Designing a minibinder for a rhodanese-related sulfurtransferase

The target is a rhodanese-related sulfurtransferase from Candidatus Nanohaloarchaeota, possibly a single domain of the full protein. The binding site spans two helical stretches and their neighboring loops.

Target sequence: MDTITTEELQQLKDSGKPFRLVDVLSIDHFQEEHIQGAVNLPLSDIASEAMDRFDMNDEIIVYCKDKECSASPKAAAKLESIGFQNVKDYEEGLKGWKNAGKPTES

Starting binder, 92 residues: NMIEEFFRKIYEIFAEVVEKNGYKKNPEIDEEYLDEAKDEVRKIGKEFGLNYFVDDDIERDGKEYYLMVVGFVNDDNGRPIAKRIFHIRIEK

The binder lays strand residues and a loop against target helices carrying A47, S48 and M51 on one side and K78, S81 and I82 on the other. Each design mutates the incumbent, the best binder so far, and is compared with it. All structures and effects are computed, and none is confirmed by experiment.

Binder P80 sits in a loop, resting against target M51 and M56. What happens with P80I?

Prediction: The mutation is strongly disfavored by the calculation, and the binder has no reliable placement. Isoleucine is also hydrophobic, but it lacks the ring that restrains the backbone, so proline may be shaping the loop as well as touching the methionines.

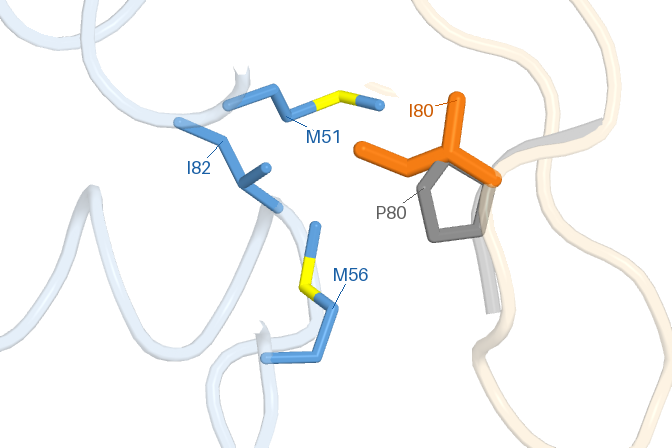
P80I overlaid on the earlier pose near target M51, M56 and I82, with the old side chain gray, the new one orange and target residues blue. Only one of the repeated predictions is pictured each time, with dashes for its possible hydrogen bonds; a bond that most other predictions lack is treated as absent in the text.

On the binder's first strand, D55 lies against target A47 and forms a salt bridge with target K78. How does D55E fare?

Prediction: The calculation heavily disfavors it and yields no dependable complex. Glutamate keeps the charge but adds a methylene group, which may carry the carboxylate past its best position beside the lysine.

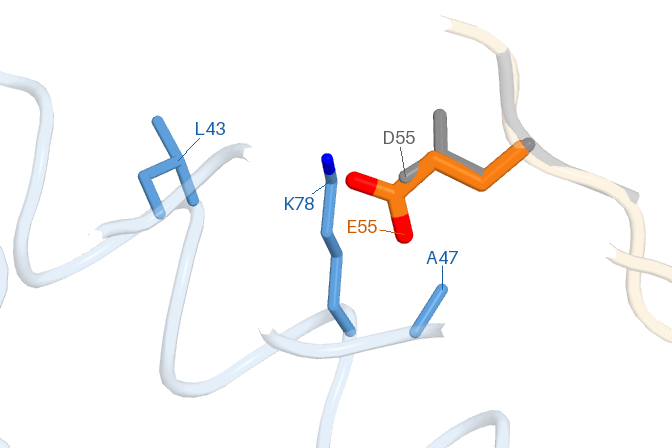
D55E overlaid on the earlier pose, with target L43, A47 and K78.

Along the same strand, binder D57 only grazes target S44. What does D57S do?

Prediction: It is disfavored by a wide margin, and the docking becomes uncertain. So faint a contact does not explain the loss. The aspartate may matter through its charge or its role in the binder's own structure.

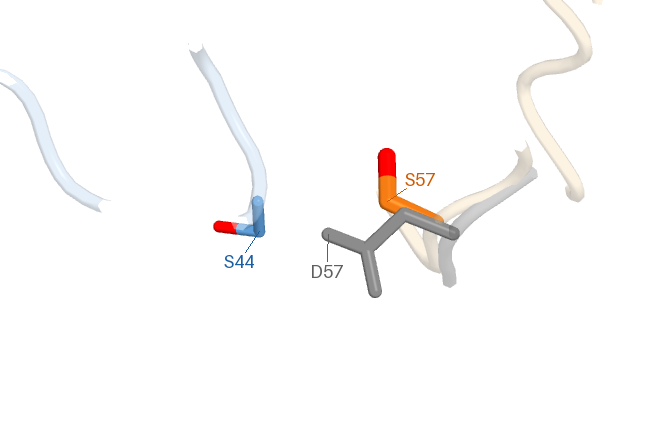
D57S beside target S44.

Binder F72, on the second strand, nestles among target A47, M51 and I82. What follows from adding a hydroxyl with F72Y?

Prediction: The calculation strongly disfavors the tyrosine and cannot settle on a binding arrangement. These target side chains are all nonpolar, so the hydroxyl probably takes up room and sheds water without finding a hydrogen-bond partner.

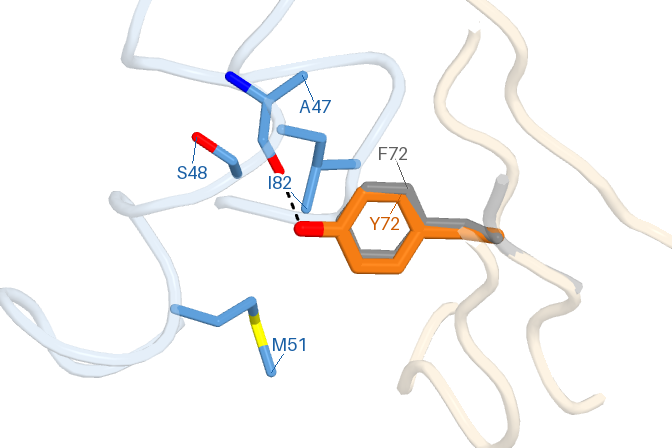
F72Y with target A47, S48, M51 and I82.

At the binder's amino terminus, N1 has no lasting contact with the target. Does N1Q make a difference?

Prediction: This design is disfavored, and its position on the target is unreliable. The contacts offer no explanation for why a slightly longer amide should matter here.

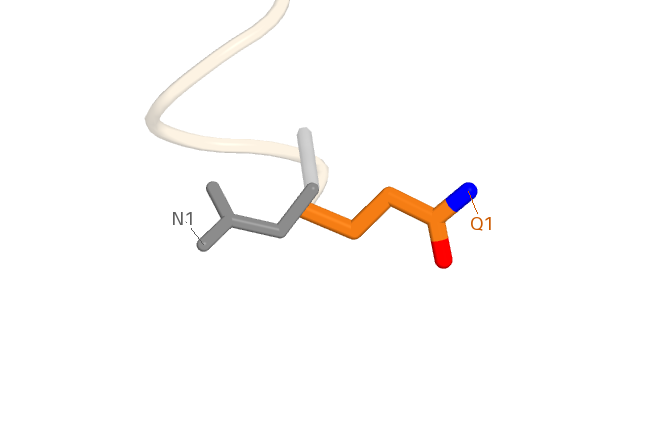
N1Q, with no target residue close enough to draw.

Binder E28, in a loop, likewise keeps no regular contact with the target. What about E28Y?

Prediction: The calculation comes out heavily against it, with no trustworthy pose. Again the interface gives no reason. Trading a charge for an aromatic ring might affect the binder's fold, or the prediction may simply be sensitive to small sequence changes.

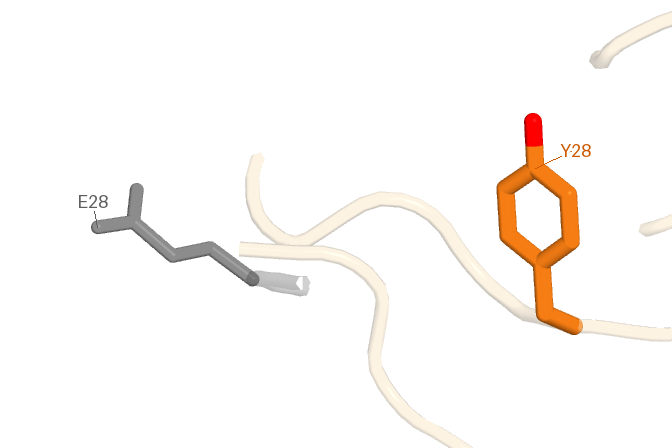
E28Y overlaid on the earlier pose, with no target residue close enough to draw.

On the binder's second strand, N74 makes a hydrogen bond to the backbone of target S81. How does N74K compare?

Prediction: The lysine is favored by the calculation, and this design becomes the incumbent. K74 keeps the hydrogen bond to the S81 backbone, so the gain does not come from a new partner. Backbone carbonyls near the end of a helix often welcome a positive charge, and a flexible lysine may reach this one more comfortably.

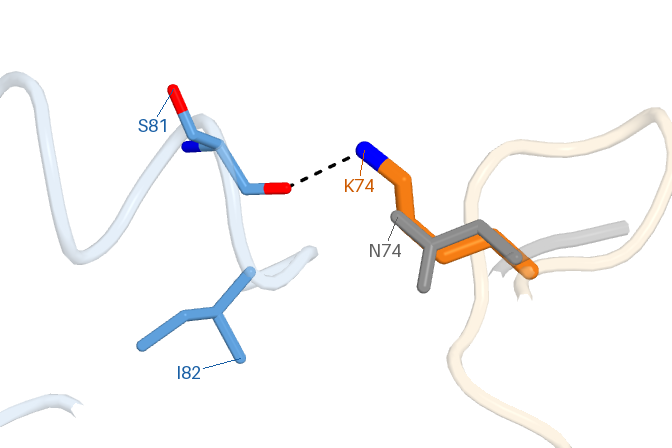
N74K with target S81 and I82.

With K74 carried forward, binder P80 still meets target M51 and M56. What is the effect of P80W?

Prediction: Tryptophan is sharply disfavored, leaving the complex poorly defined. Methionines often pack well with aromatic rings, but here the loss of proline's compact, constrained shape seems to outweigh any such benefit.

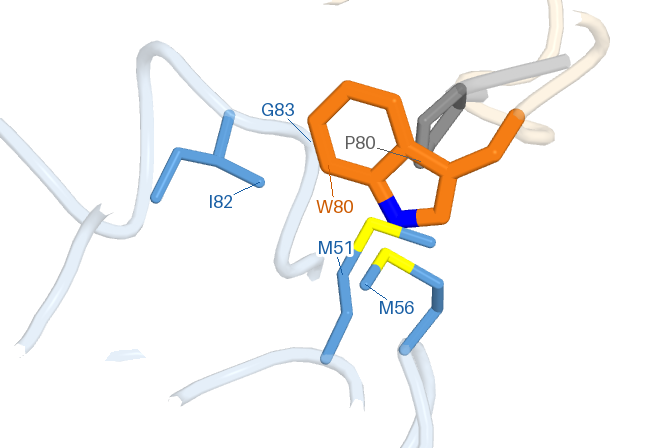
P80W overlaid on the earlier pose, with target M51, M56, I82 and G83.

P80H puts a smaller, more polar ring in place of that same binder proline, beside target M51 and M56. How is it received?

Prediction: The calculation strongly disfavors this too, and finds no convincing placement. Isoleucine, tryptophan and histidine differ widely yet all lose, which suggests that the loop depends on proline itself.

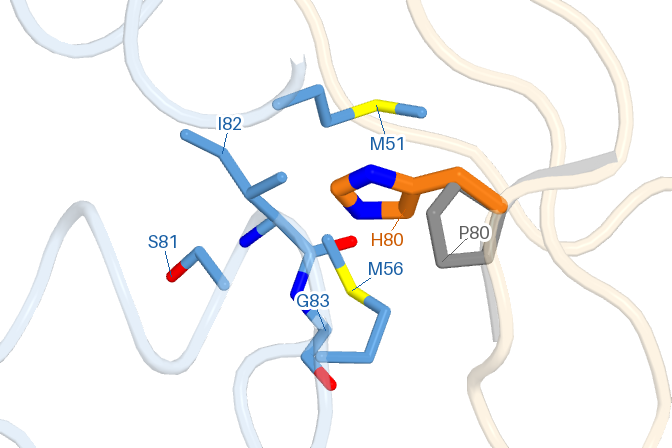
P80H overlaid on the earlier pose, with target M51, M56, S81, I82 and G83.

From the binder's third strand, K83 lies against target S48 and hydrogen-bonds to its backbone. Where does K83A leave the design?

Prediction: It falls far behind the incumbent, heavily disfavored and without a secure pose. Alanine has neither the reach nor the amino group of lysine, so it probably gives up both the packing and the hydrogen bond.

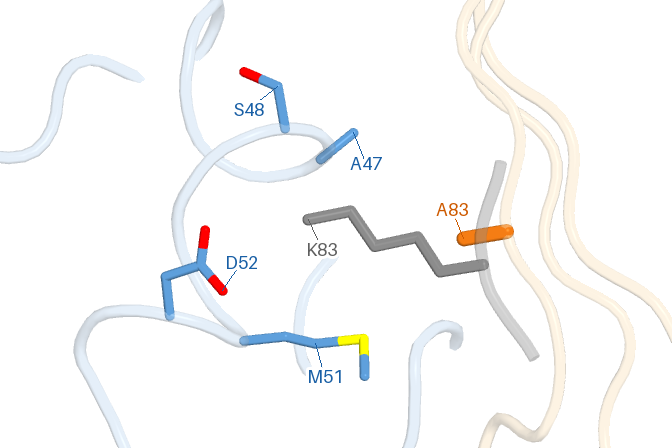
K83A with target A47, S48, M51 and D52.

Binder F72 occupies the patch formed by target A47, M51 and I82. What does the calculation make of F72M?

Prediction: Methionine is strongly disfavored, and no clear binding mode emerges. Being hydrophobic is apparently not enough. A slender, flexible chain probably cannot cover the patch as a flat, rigid ring does.

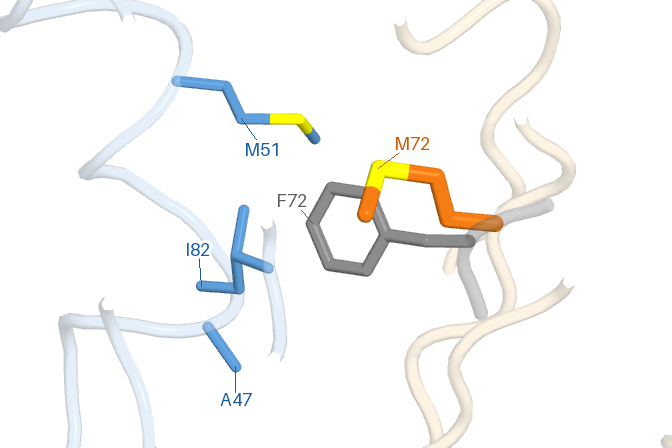
F72M with target A47, M51 and I82.

Binder R79, a loop residue, just brushes target M56 and N57. What comes of R79V?

Prediction: The calculation disfavors it. V79 makes no consistent contact with the target, and although binder P80 gains packing against target I82, that does not make up the difference. Arginine's length and polar tip may be useful for reaching the target loop, even when the contact is light.

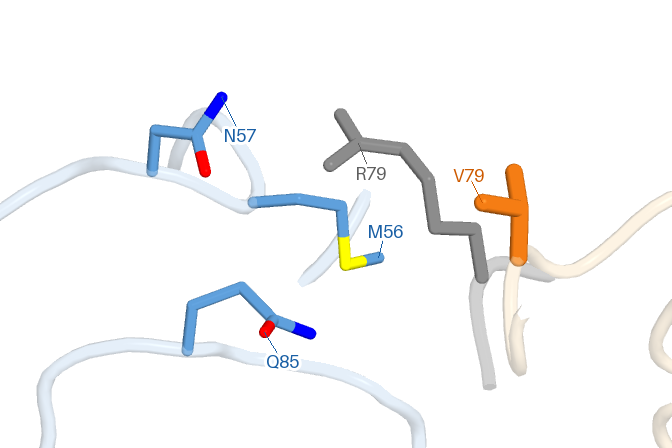
R79V with target M56, N57 and Q85.

On the binder's first strand, F53 leans on target K78, S81 and I82. How does F53Q turn out?

Prediction: Glutamine is disfavored by a large margin, and the binder's placement is in doubt. The phenyl ring likely covers the isoleucine and the hydrocarbon stem of the lysine, a job for which a polar amide is poorly suited.

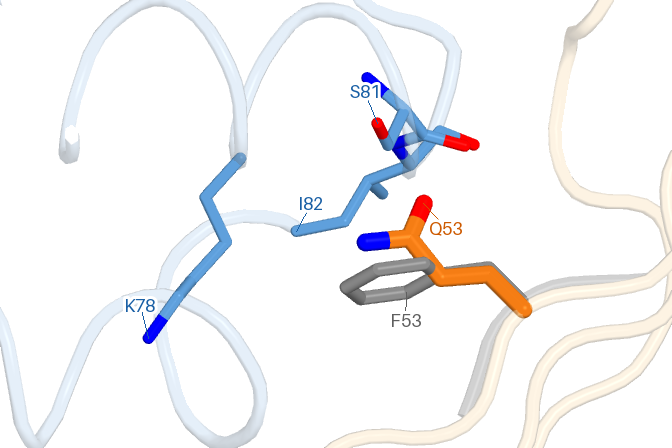
F53Q overlaid on the earlier pose, with target K78, S81 and I82.

F53E instead replaces the binder ring that touches target K78, S81 and I82 with a negative charge. What is the result?

Prediction: The calculation weighs heavily against it and gives no credible complex. Glutamate could in principle pair with target K78, but binder D55 already does so. Both substitutions at this position point to a need for nonpolar surface.

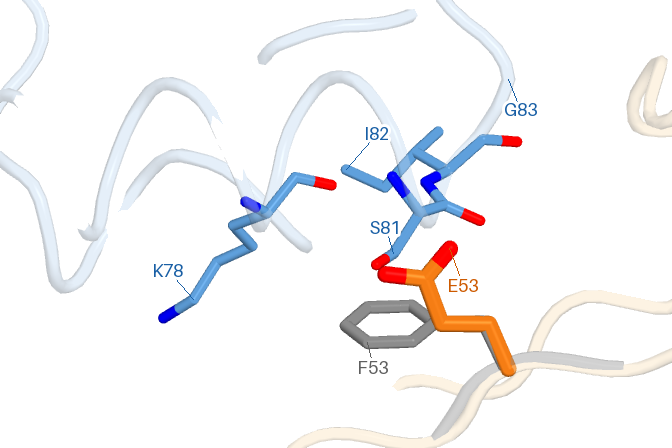
F53E overlaid on the earlier pose, with target K78, S81, I82 and G83.

The incumbent's K74 donates a hydrogen bond to the backbone of target S81. What happens with K74Y?

Prediction: Tyrosine is strongly disfavored, with no well-supported pose. Its hydroxyl can donate a hydrogen bond, but the bulky, rigid ring may be unable to aim it where asparagine and lysine both reach.

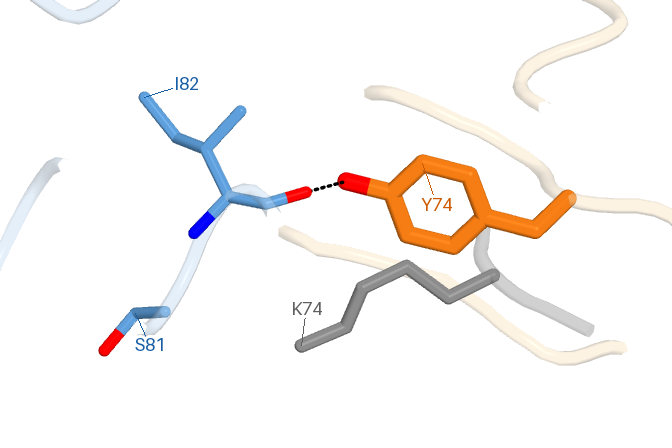
K74Y with target S81 and I82.

F72P places proline in the binder's second strand, where phenylalanine contacts target A47, M51 and I82. How does that compare?

Prediction: The calculation sharply disfavors it, and the arrangement of the chains is uncertain. Proline removes the aromatic surface and also a backbone NH that strands use to pair, so both packing and sheet may suffer. None of the replacements tried here matches phenylalanine.

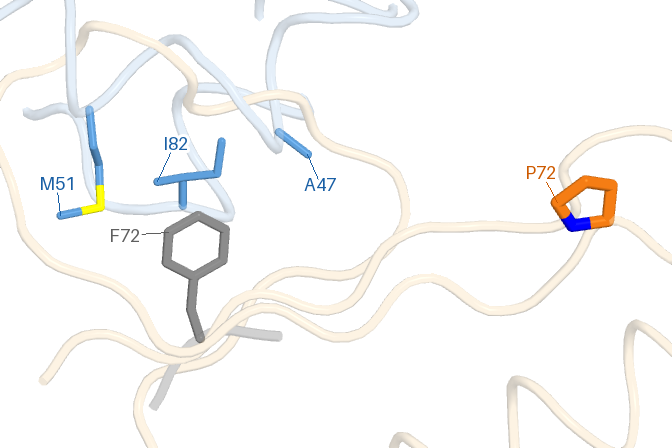
F72P overlaid on the earlier pose, with target A47, M51 and I82.

Binder M68, also on the second strand, rests against target S48. What does M68R do?

Prediction: Arginine is strongly favored by the calculation, and this design takes over as the incumbent. In place of the packing on S48, R68 forms a salt bridge with target D45 and a hydrogen bond to the backbone of target S44. This edge of the site is polar and acidic, so a long side chain with a positive, hydrogen-donating tip probably suits it much better than methionine.

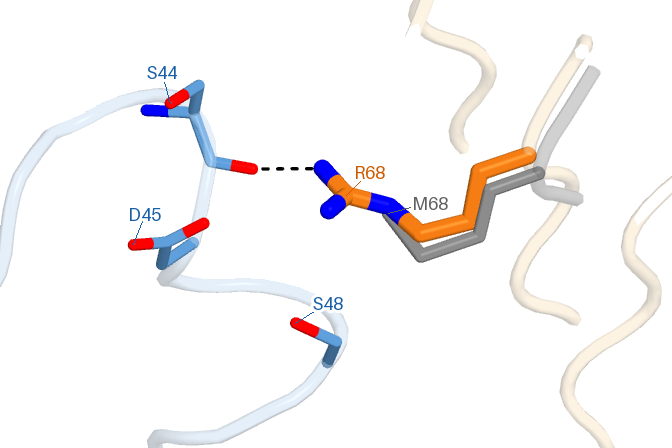
M68R with target S44, D45 and S48.

In the incumbent, now carrying R68 and K74, binder D55 packs against target A47 and K78 and forms a salt bridge with that lysine. How does D55E fare in this setting?

Prediction: Once more it is heavily disfavored, and no reliable pose is found. The same outcome on different backgrounds supports the inference that side-chain length matters here along with charge.

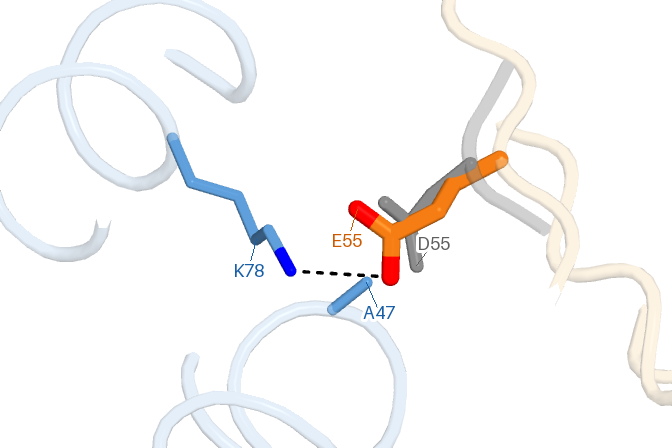
D55E with target A47 and K78.

The best design overall carries N74K and M68R. The calculation favors it strongly over the start, and its interface is predicted with confidence.

Final binder: NMIEEFFRKIYEIFAEVVEKNGYKKNPEIDEEYLDEAKDEVRKIGKEFGLNYFVDDDIERDGKEYYLRVVGFVKDDNGRPIAKRIFHIRIEK

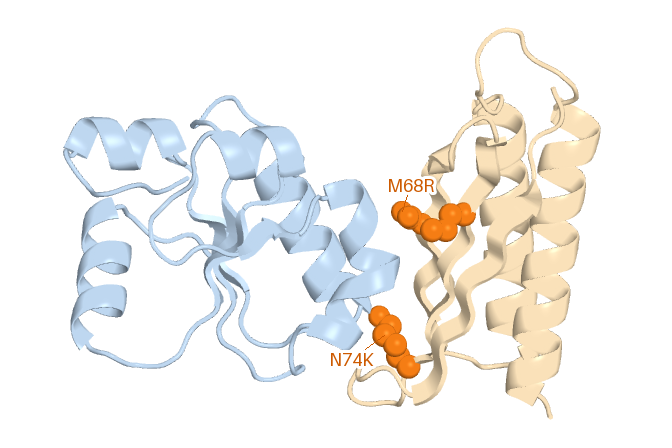
The final complex, with the target pale blue, the binder pale orange and the side chains that differ from the start as orange spheres.

What, then, does this target want from a binder? The predictions favor a closely fitted nonpolar center. Binder F72 covers target A47, M51 and I82, binder F53 lies on target K78, S81 and I82, and binder P80 meets target M51 and M56. Binder V70 packs against target A47 and S48, and binder I85 against S48, though neither position is varied here.

Around that center, the predictions favor polar side chains with suitable reach. The short acid of binder D55 pairs with target K78, while binder R68 engages target D45 and the S44 backbone, the largest predicted gain. Binder K74 and K83 bond to the target backbone at S81 and S48 respectively, and in the final model binder R79 hydrogen-bonds to target N57.

The predictions argue against replacing either phenylalanine or the loop proline, lengthening the acid at binder position 55, putting tyrosine at 74, or shortening the basic side chains at 79 and 83. They also favor keeping binder N1, E28 and D57, for reasons the contacts do not reveal.